The target is a gamma-glutamylcyclotransferase from Gammaproteobacteria, and its partner here is a helical minibinder of 79 residues.

Target sequence: MFYFAYGSNMLIARLAERVPSVRPAGRAWLVGHQLHFHLSGSDESGKCNVLHTGNDSDIVHGALYELDAERLDRLHAAEGPPYVFLELDVGTPDGVVRAATYRGRPEYLDDALVPFDWYRDFVTHGAREHGLPPDYVARLEGVTTWRDPDEQRAQHNRRILQHQATNVIRDPVRN

Starting binder sequence: QTEKELADEWKKADADSKPEITLLLLDVIAKDAGISAKEFKEFFEKNGADQVTPDMSAEELVKHLISGARQLRLWKAAQ

Folding the sequences together gives this model.
Amino acid sequence: MFYFAYGSNMLIARLAERVPSVRPAGRAWLVGHQLHFHLSGSDESGKCNVLHTGNDSDIVHGALYELDAERLDRLHAAEGPPYVFLELDVGTPDGVVRAATYRGRPEYLDDALVPFDWYRDFVTHGAREHGLPPDYVARLEGVTTWRDPDEQRAQHNRRILQHQATNVIRDPVRN
Amino acid sequence: QTEKELADEWKKADADSKPEITLLLLDVIAKDAGISAKEFKEFFEKNGADQVTPDMSAEELVKHLISGARQLRLWKAAQ
């Protein structure tokens, strides 16, 4: 089964904290949707959500992972109550595929939210890792953020970003 | 001056005048949020000031400042 990730789970090192041994399956895109950082976590920072607009010019880019039933169950447990599981058609270079994804419940959406810097960086680094379009990555890099006032949480998440950067240097990936 | 009046002034201001109006917005937003204006200015300067640019919209600025006030209030309550 395919899983379409459009937020922090695009970064393999971040996803690996929740779901071991994921299999990347290339880039994909979801038509008729917009990416927003407006899903509320308990820390009142903005997390990613896909907002259905129905406009064919609205496109959310993301990554596909191939997951078995056990790994999908782990992912579903990790997403928790803020998200709803669904299956959507996503575009790929090889055609349209059916993929599992998660969309924020309406009661958790708040357009006043702004992401923490480390969370936005998970999304931008994940987008680069899967070779998403450069203009899309540039738009993600332009999203405003706040520095996380919780120093322990910031350090924990920054270590994940540093580990990913170190692994990219050691892996001979051409992107 | 109200938040709306200051946001309208910010929109009209040249780039050199915008930082002063941002500081006035911080005062009004802190008062409305029931937090210390001094603490919110310190929090903004440490955690969010580099994200404010003269080319952002006034609506984006106000959203960013309101989000920051909520972050400060939540952070302090967790201590």

The site spans three stretches of the target, mostly loops: Asp43 to Ser45, Asp110 to Phe116, and Thr144 to Pro149. It mixes acidic side chains with nonpolar ones such as Val114, Phe116 and Trp146, and the binder meets it with helices 3 and 4. Every structure and outcome here is a computed prediction, untested by experiment. Each step changes the current lead, the best design so far, and is judged against it.

The binder's Asn47, in helix 3, rests against the target's Trp146 and Arg147 and makes a backbone-to-backbone hydrogen bond with Arg147. Does N47Y weaken the interaction?

No, the predicted interaction tightens, and Tyr47 is carried forward. It keeps those contacts and also reaches the target's Pro149. An aromatic ring offers proline a broad nonpolar face, which probably explains the gain.

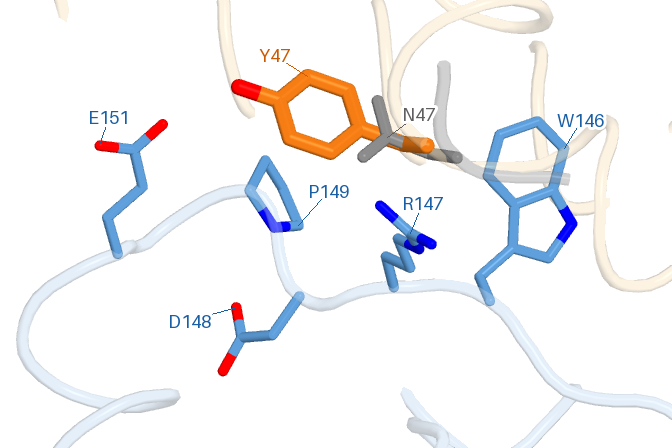
N47Y beside the target's Trp146, Arg147 and Pro149, with the old side chain gray, the new one orange and target residues blue. Here and below, any dashes link polar atoms that lie close in one sampled model; only those that persist from model to model count as bonds in the text.

In helix 4, the binder's Glu60 only grazes the target's Thr144, while Gln71 hydrogen-bonds to the backbone of Asp43 and Glu44 and lies against Phe116. How does the E60D+Q71M variant bind compared with the current lead?

It is predicted to bind about as well, so the lead stays. Asp60 makes no lasting contact, and Met71 exchanges the hydrogen bonds for packing against the target's Ser45, Phe116 and Trp146. The added packing may offset the lost bonds, though the two changes cannot be separated.

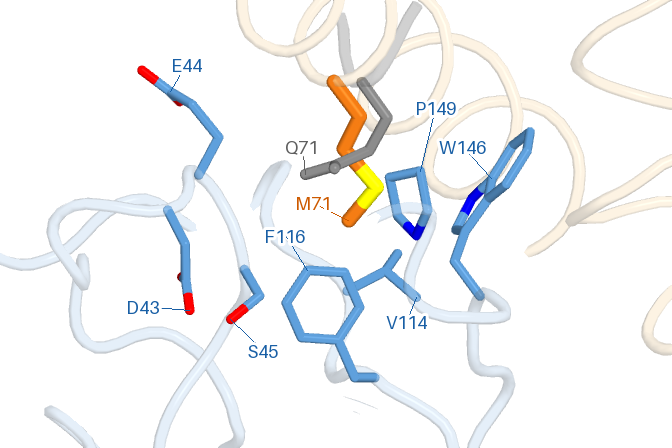
Q71M among the target's Asp43, Glu44, Ser45, Phe116 and Trp146.

Ser67, in the binder's helix 4, touches the target's Val114. Would S67K leave the target bound more firmly?

No, less firmly, by prediction, and Ser67 stays. Lys67 hydrogen-bonds to the backbone of the target's Asp111 and Leu113 and packs along Ala112 to Val114. Those extra contacts do not explain a loss, but confining a charge against a largely nonpolar stretch may cost more than they return.

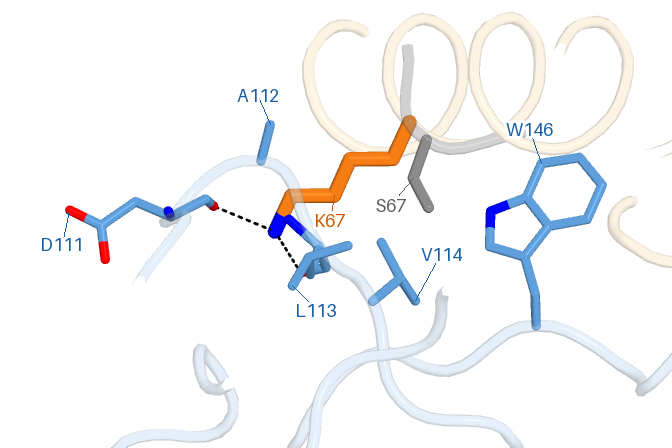
S67K next to the target's Asp111, Ala112, Leu113 and Val114.

The binder's Phe44, in helix 3, sits against the target's Trp146, and Tyr47 covers Trp146, Arg147 and Pro149. Should we expect F44I+Y47F to leave binding intact, or alter it?

The prediction shifts for the worse, and both changes are dropped. No reliable bound arrangement emerges, so new contacts cannot be read. The loss of the ring at 44, of the hydroxyl at 47, or of both could be responsible.

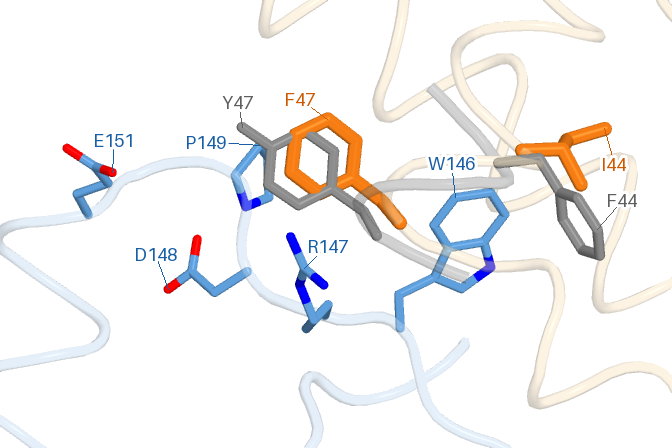
Y47F and F44I near the target's Trp146, Arg147 and Pro149.

Ala7, in the binder's helix 1, has no regular contact with the target, and Ser67 still touches Val114. Does A7L+S67Q improve affinity?

Yes, predicted affinity improves, and both changes join the lead. Gln67 hydrogen-bonds to the backbone of the target's Glu44 and Val114 and packs against Leu113, Val114 and Trp146. Unlike lysine, its neutral amide can both donate and accept hydrogen bonds, and here it links two stretches of the site. That seems the likelier source of the gain, although Leu7, still off the interface, may help through the fold.

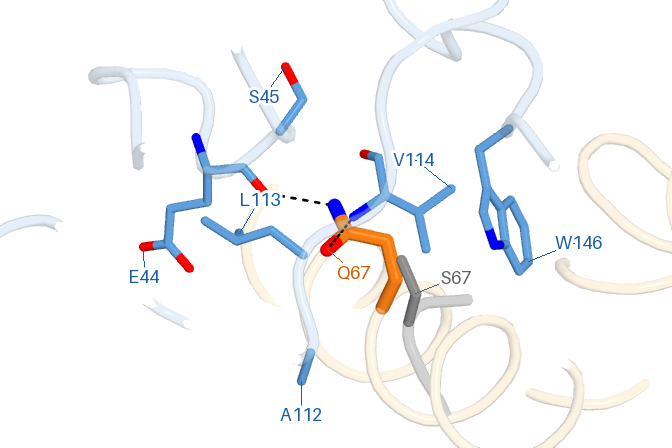
S67Q amid the target's Glu44, Leu113, Val114 and Trp146.

The binder's Lys46, in helix 3, just brushes the target's Arg147. Arg70, in helix 4, forms salt bridges with Glu44 and Asp110 and leans on Glu44 and Leu113. Does K46V+R70E weaken the interaction?

Yes, the predicted interaction weakens sharply, with no dependable placement of the binder, and the pair is discarded. Glutamate at 70 would face two acidic target residues, turning attraction into repulsion. This is the natural suspect, though Val46 may contribute.

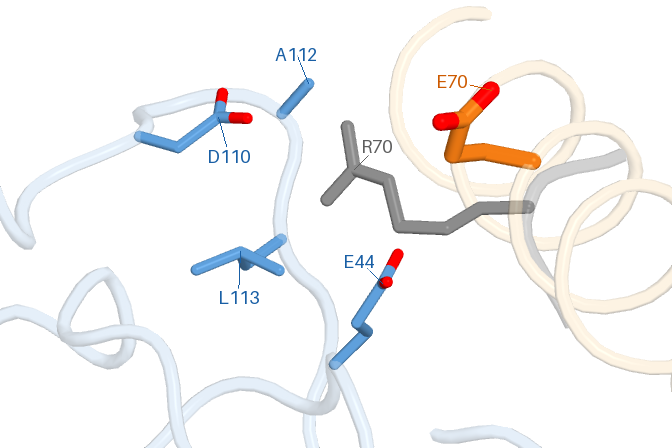
R70E, with the variant laid onto the earlier design's pose, beside the target's Glu44, Asp110 and Leu113.

Leu74, toward the end of the binder's helix 4, lies against the target's Glu44. How does the L74Q variant compare?

It is predicted to bind more weakly, so Leu74 remains. Gln74 hydrogen-bonds to the backbone of the target's Ser42 and touches Asp43 and Glu44, but the binder's Arg70 loses its packing and salt bridge with Glu44. The long amide may gain its own bond at a neighbor's expense.

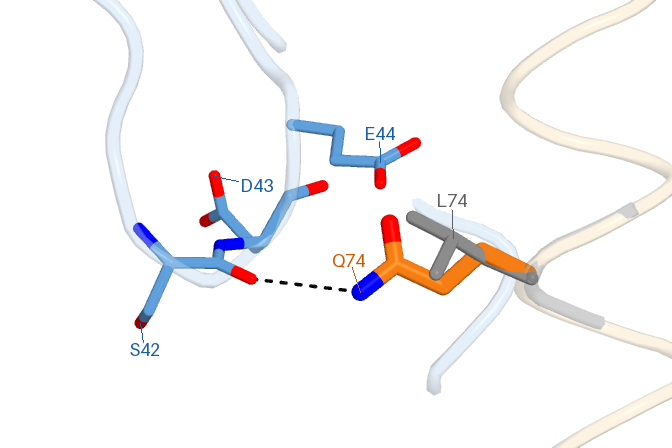
L74Q alongside the target's Ser42, Asp43 and Glu44.

The binder's Gln51, in helix 3, both touches and hydrogen-bonds to the target's Thr145. Is the target held more firmly with Q51N?

No, less firmly in the model, and Gln51 is kept. Asn51 makes the same kinds of contact, so the local picture explains little. Arg70 again loses the target's Glu44, which suggests that the shorter side chain may shift how the binder sits.

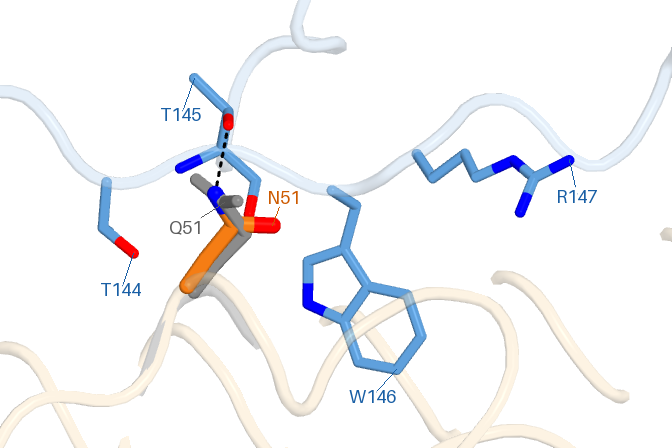
Q51N near the target's Thr144, Thr145 and Trp146.

The binder's Tyr47 still spans the target's Trp146, Arg147 and Pro149. In the current lead, should Y47N leave binding intact, or alter it?

Predicted binding alters for the worse, and tyrosine stays. Asn47 retains the backbone bond and the contacts with Trp146 and Arg147, but falls short of Pro149, and Arg70 loses its salt bridge to the target's Glu44. This mirrors the first step and supports the value of the ring.

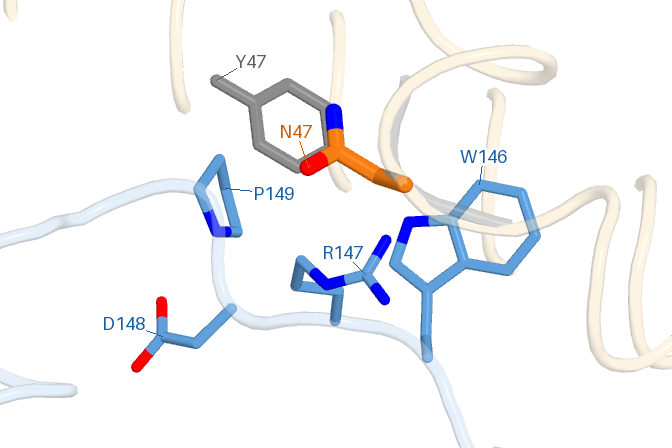
Y47N beside the target's Trp146, Arg147 and Pro149.

Lys11, in the binder's helix 1, makes no steady contact with the target. His64, in helix 4, hydrogen-bonds to the target's Thr144 and Trp146 and packs against the tryptophan. Does K11P+H64L raise affinity?

Yes, computed affinity rises, and this becomes the current lead. Leu64 gives up the hydrogen bonds and simply nestles against Thr144 and Trp146. Meanwhile the binder's Tyr47 reaches Asp148, and Gln51 bonds to the backbone of Thr145. A nonpolar side chain may suit the tryptophan better. Pro11 has no steady contact at this stage, but proline can reshape a helix, so the credit cannot be assigned.

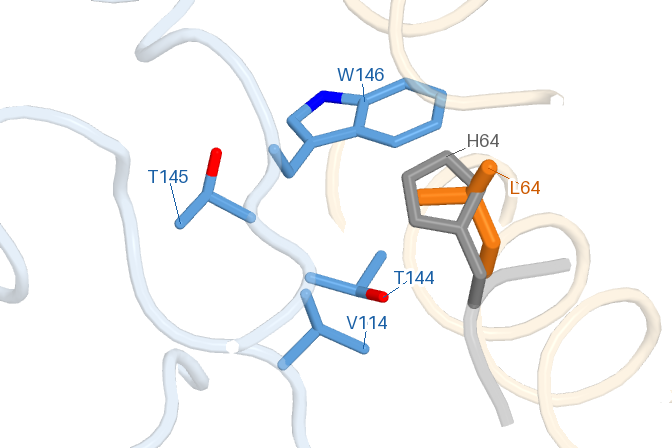
H64L against the target's Thr144 and Trp146.

Neither Glu9 in the binder's helix 1 nor Leu24 in helix 2 has a lasting contact with the target. Does E9K+L24R weaken the interaction?

Yes, it weakens the predicted interaction, and neither change is kept. Lys9 and Arg24 also stay off the target, so contacts offer no explanation. Reversing a charge and replacing a leucine with arginine might unsettle the binder's own fold.

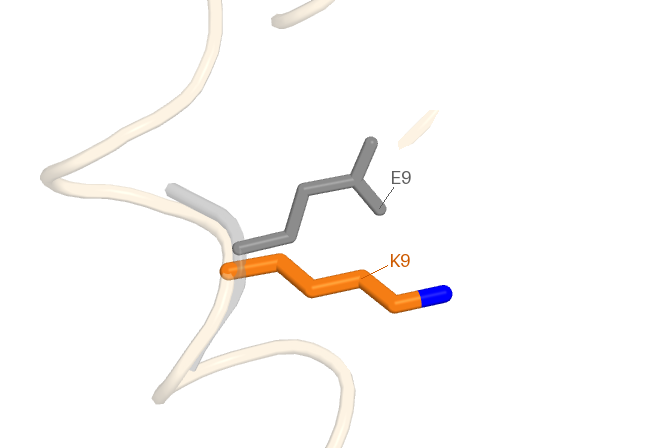
E9K, with no target residue close enough to be drawn.

The binder's Gln71 still bonds to the backbone of the target's Asp43 and Glu44 and rests on Phe116. How does the Q71L variant bind?

It binds more weakly than the lead in the prediction, so Gln71 stays. Leu71 packs against the target's Phe116 and Trp146 but cannot make the amide's hydrogen bonds. Methionine also lacked them and held level, in an earlier design and alongside E60D. Perhaps its flexible chain, which reached Ser45 too, compensates in a way that branched leucine cannot.

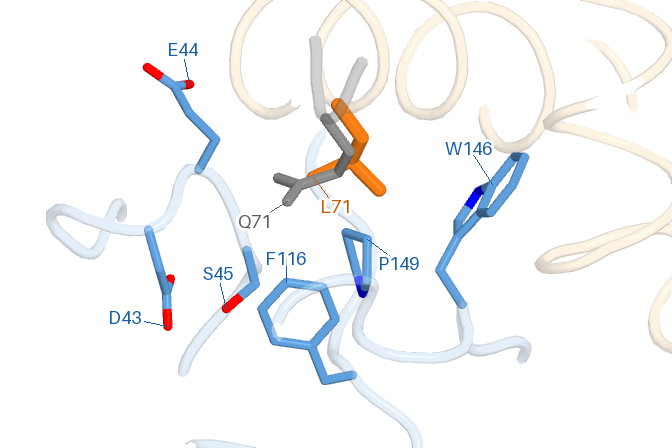
Q71L among the target's Asp43, Glu44, Phe116 and Trp146.

The binder's Arg70 now leans on the target's Glu44 and forms a salt bridge with Asp110. Would R70S hold the target more firmly?

No, far less firmly by prediction, with no trustworthy bound structure, and Arg70 is retained. Serine brings no opposing charge, so removing arginine is enough to do the damage. Its positive charge and long reach probably anchor the binder at this acidic patch.

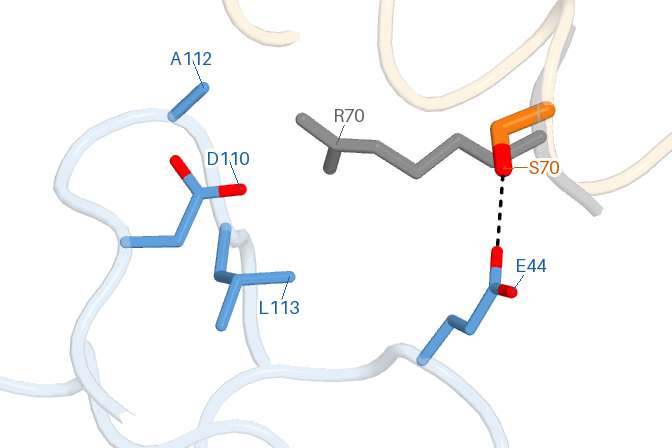
R70S near the target's Glu44, Asp110 and Leu113.

The binder's Leu74 continues to rest against the target's Glu44. Should we expect L74N to leave binding intact, or alter it?

The prediction moves for the better, and Asn74 enters the lead. It hydrogen-bonds to Glu44 itself, whereas the longer glutamine bonded to Ser42, so reach seems to matter as well as polarity. The binder's Trp10, in helix 1, also settles against the target's Asp111 and Ala112. The gain comes even though the binder's Glu3 approaches the like-charged Glu44 and Trp75 leaves Pro149.

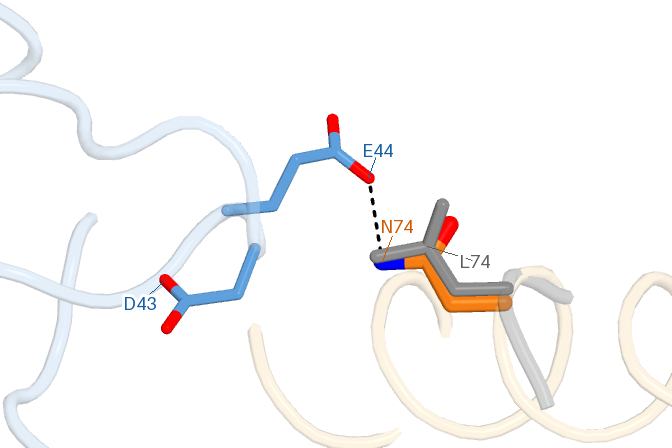
L74N next to the target's Asp43 and Glu44.

Leu25, in the binder's helix 2, has no regular target contact, while Asn74 bonds to the target's Glu44. Does L25F+N74L improve affinity?

No, predicted affinity drops, and the lead is unchanged. Phe25 stays off the target, Leu74 replaces the hydrogen bond with packing, and Trp10 leaves the target's Asp111 and Ala112. Undoing the previous gain could account for this, but Phe25 may also play a part.

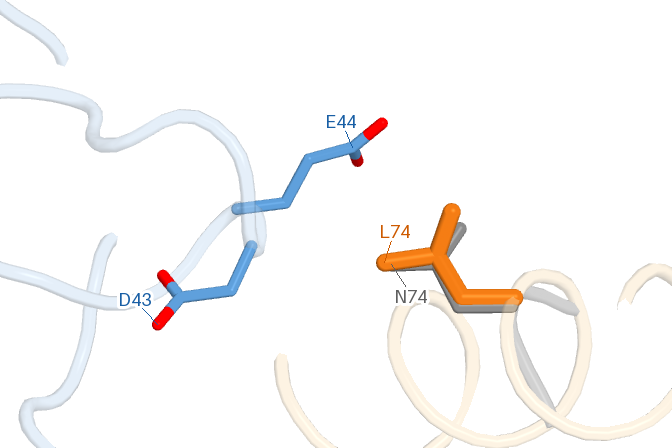
N74L next to the target's Asp43 and Glu44.

Does L25F alone, made at that same off-interface position in helix 2, weaken the interaction?

Yes, the modelled interaction weakens greatly, and Leu25 stays. Phe25 makes no steady target contact, yet Trp10 again loses the target's Asp111 and Ala112. The larger ring may disturb how the binder's helices fit together. The previous loss therefore cannot be blamed on Leu74 alone, and the contacts do not show why the pair fares less badly.

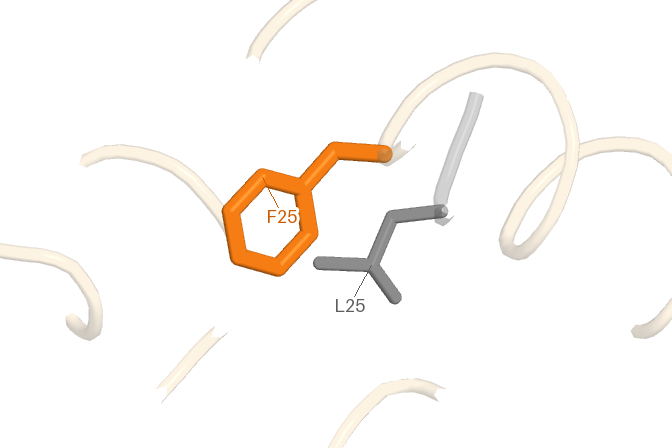
L25F, with the old binder laid onto the new pose and no target residue close enough to be drawn.

Lys18, also in the binder's helix 2, has no sustained contact with the target. How does the K18Q variant compare with the current lead?

It is predicted to bind much more weakly, and Lys18 is kept. Gln18 remains off the interface, and once more Trp10 parts from the target's Asp111 and Ala112. Losing the charge may affect the placement of helix 1, but the contacts do not establish a cause.

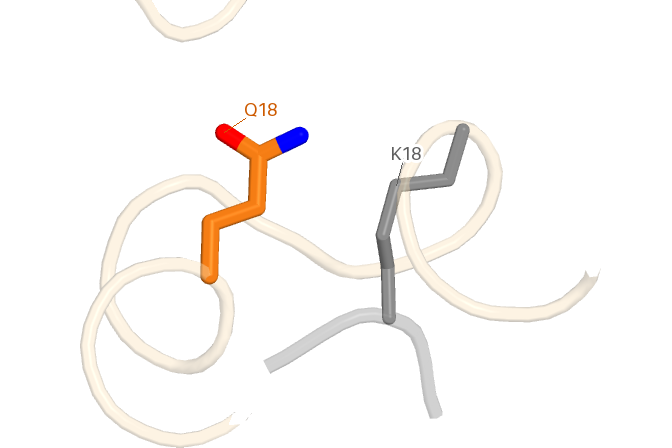
K18Q, with the old binder laid onto the new pose and no target residue close enough to be drawn.

The best design overall carries A7L+K11P+N47Y+H64L+S67Q+L74N. It is predicted to bind far better than the starting design, with a confidently modelled interface.

Final binder sequence: QTEKELLDEWPKADADSKPEITLLLLDVIAKDAGISAKEFKEFFEKYGADQVTPDMSAEELVKLLIQGARQLRNWKAAQ

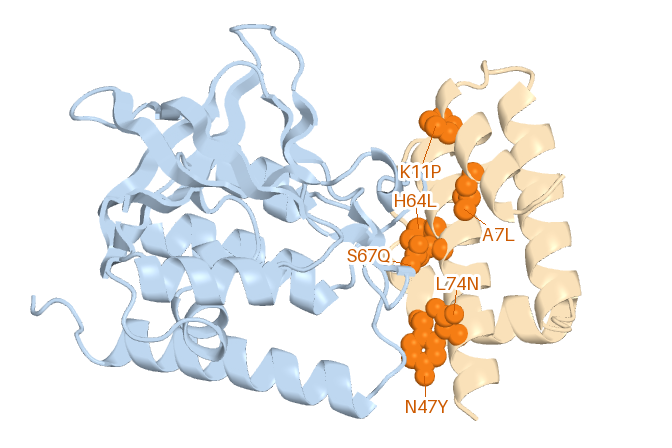
The final complex, with the target pale blue, the binder pale orange and the side chains that differ from the start as orange spheres.

So what does this target want from a binder? Around its Trp146 and Pro149, the predictions favor aromatic and nonpolar cover from the binder's Phe43, Phe44, Tyr47 and Leu64, with the clearest evidence for tyrosine at 47. At its acidic patch they strongly favor arginine at binder position 70, paired with Asp110. Elsewhere they favor neutral amides of suitable length: glutamine at 51 for the target's Thr145, glutamine at 67 and 71 for exposed backbone at Asp43, Glu44 and Val114, and the shorter asparagine at 74 for Glu44.

They disfavor serine or glutamate at binder position 70, lysine at 67, leucine at 71, glutamine at 74, asparagine at 47 or 51, and the pairs F44I+Y47F and E9K+L24R. They also favor keeping Leu25 and Lys18, which lie off the interface but may help hold the binder's Trp10 against the target's Asp111 and Ala112.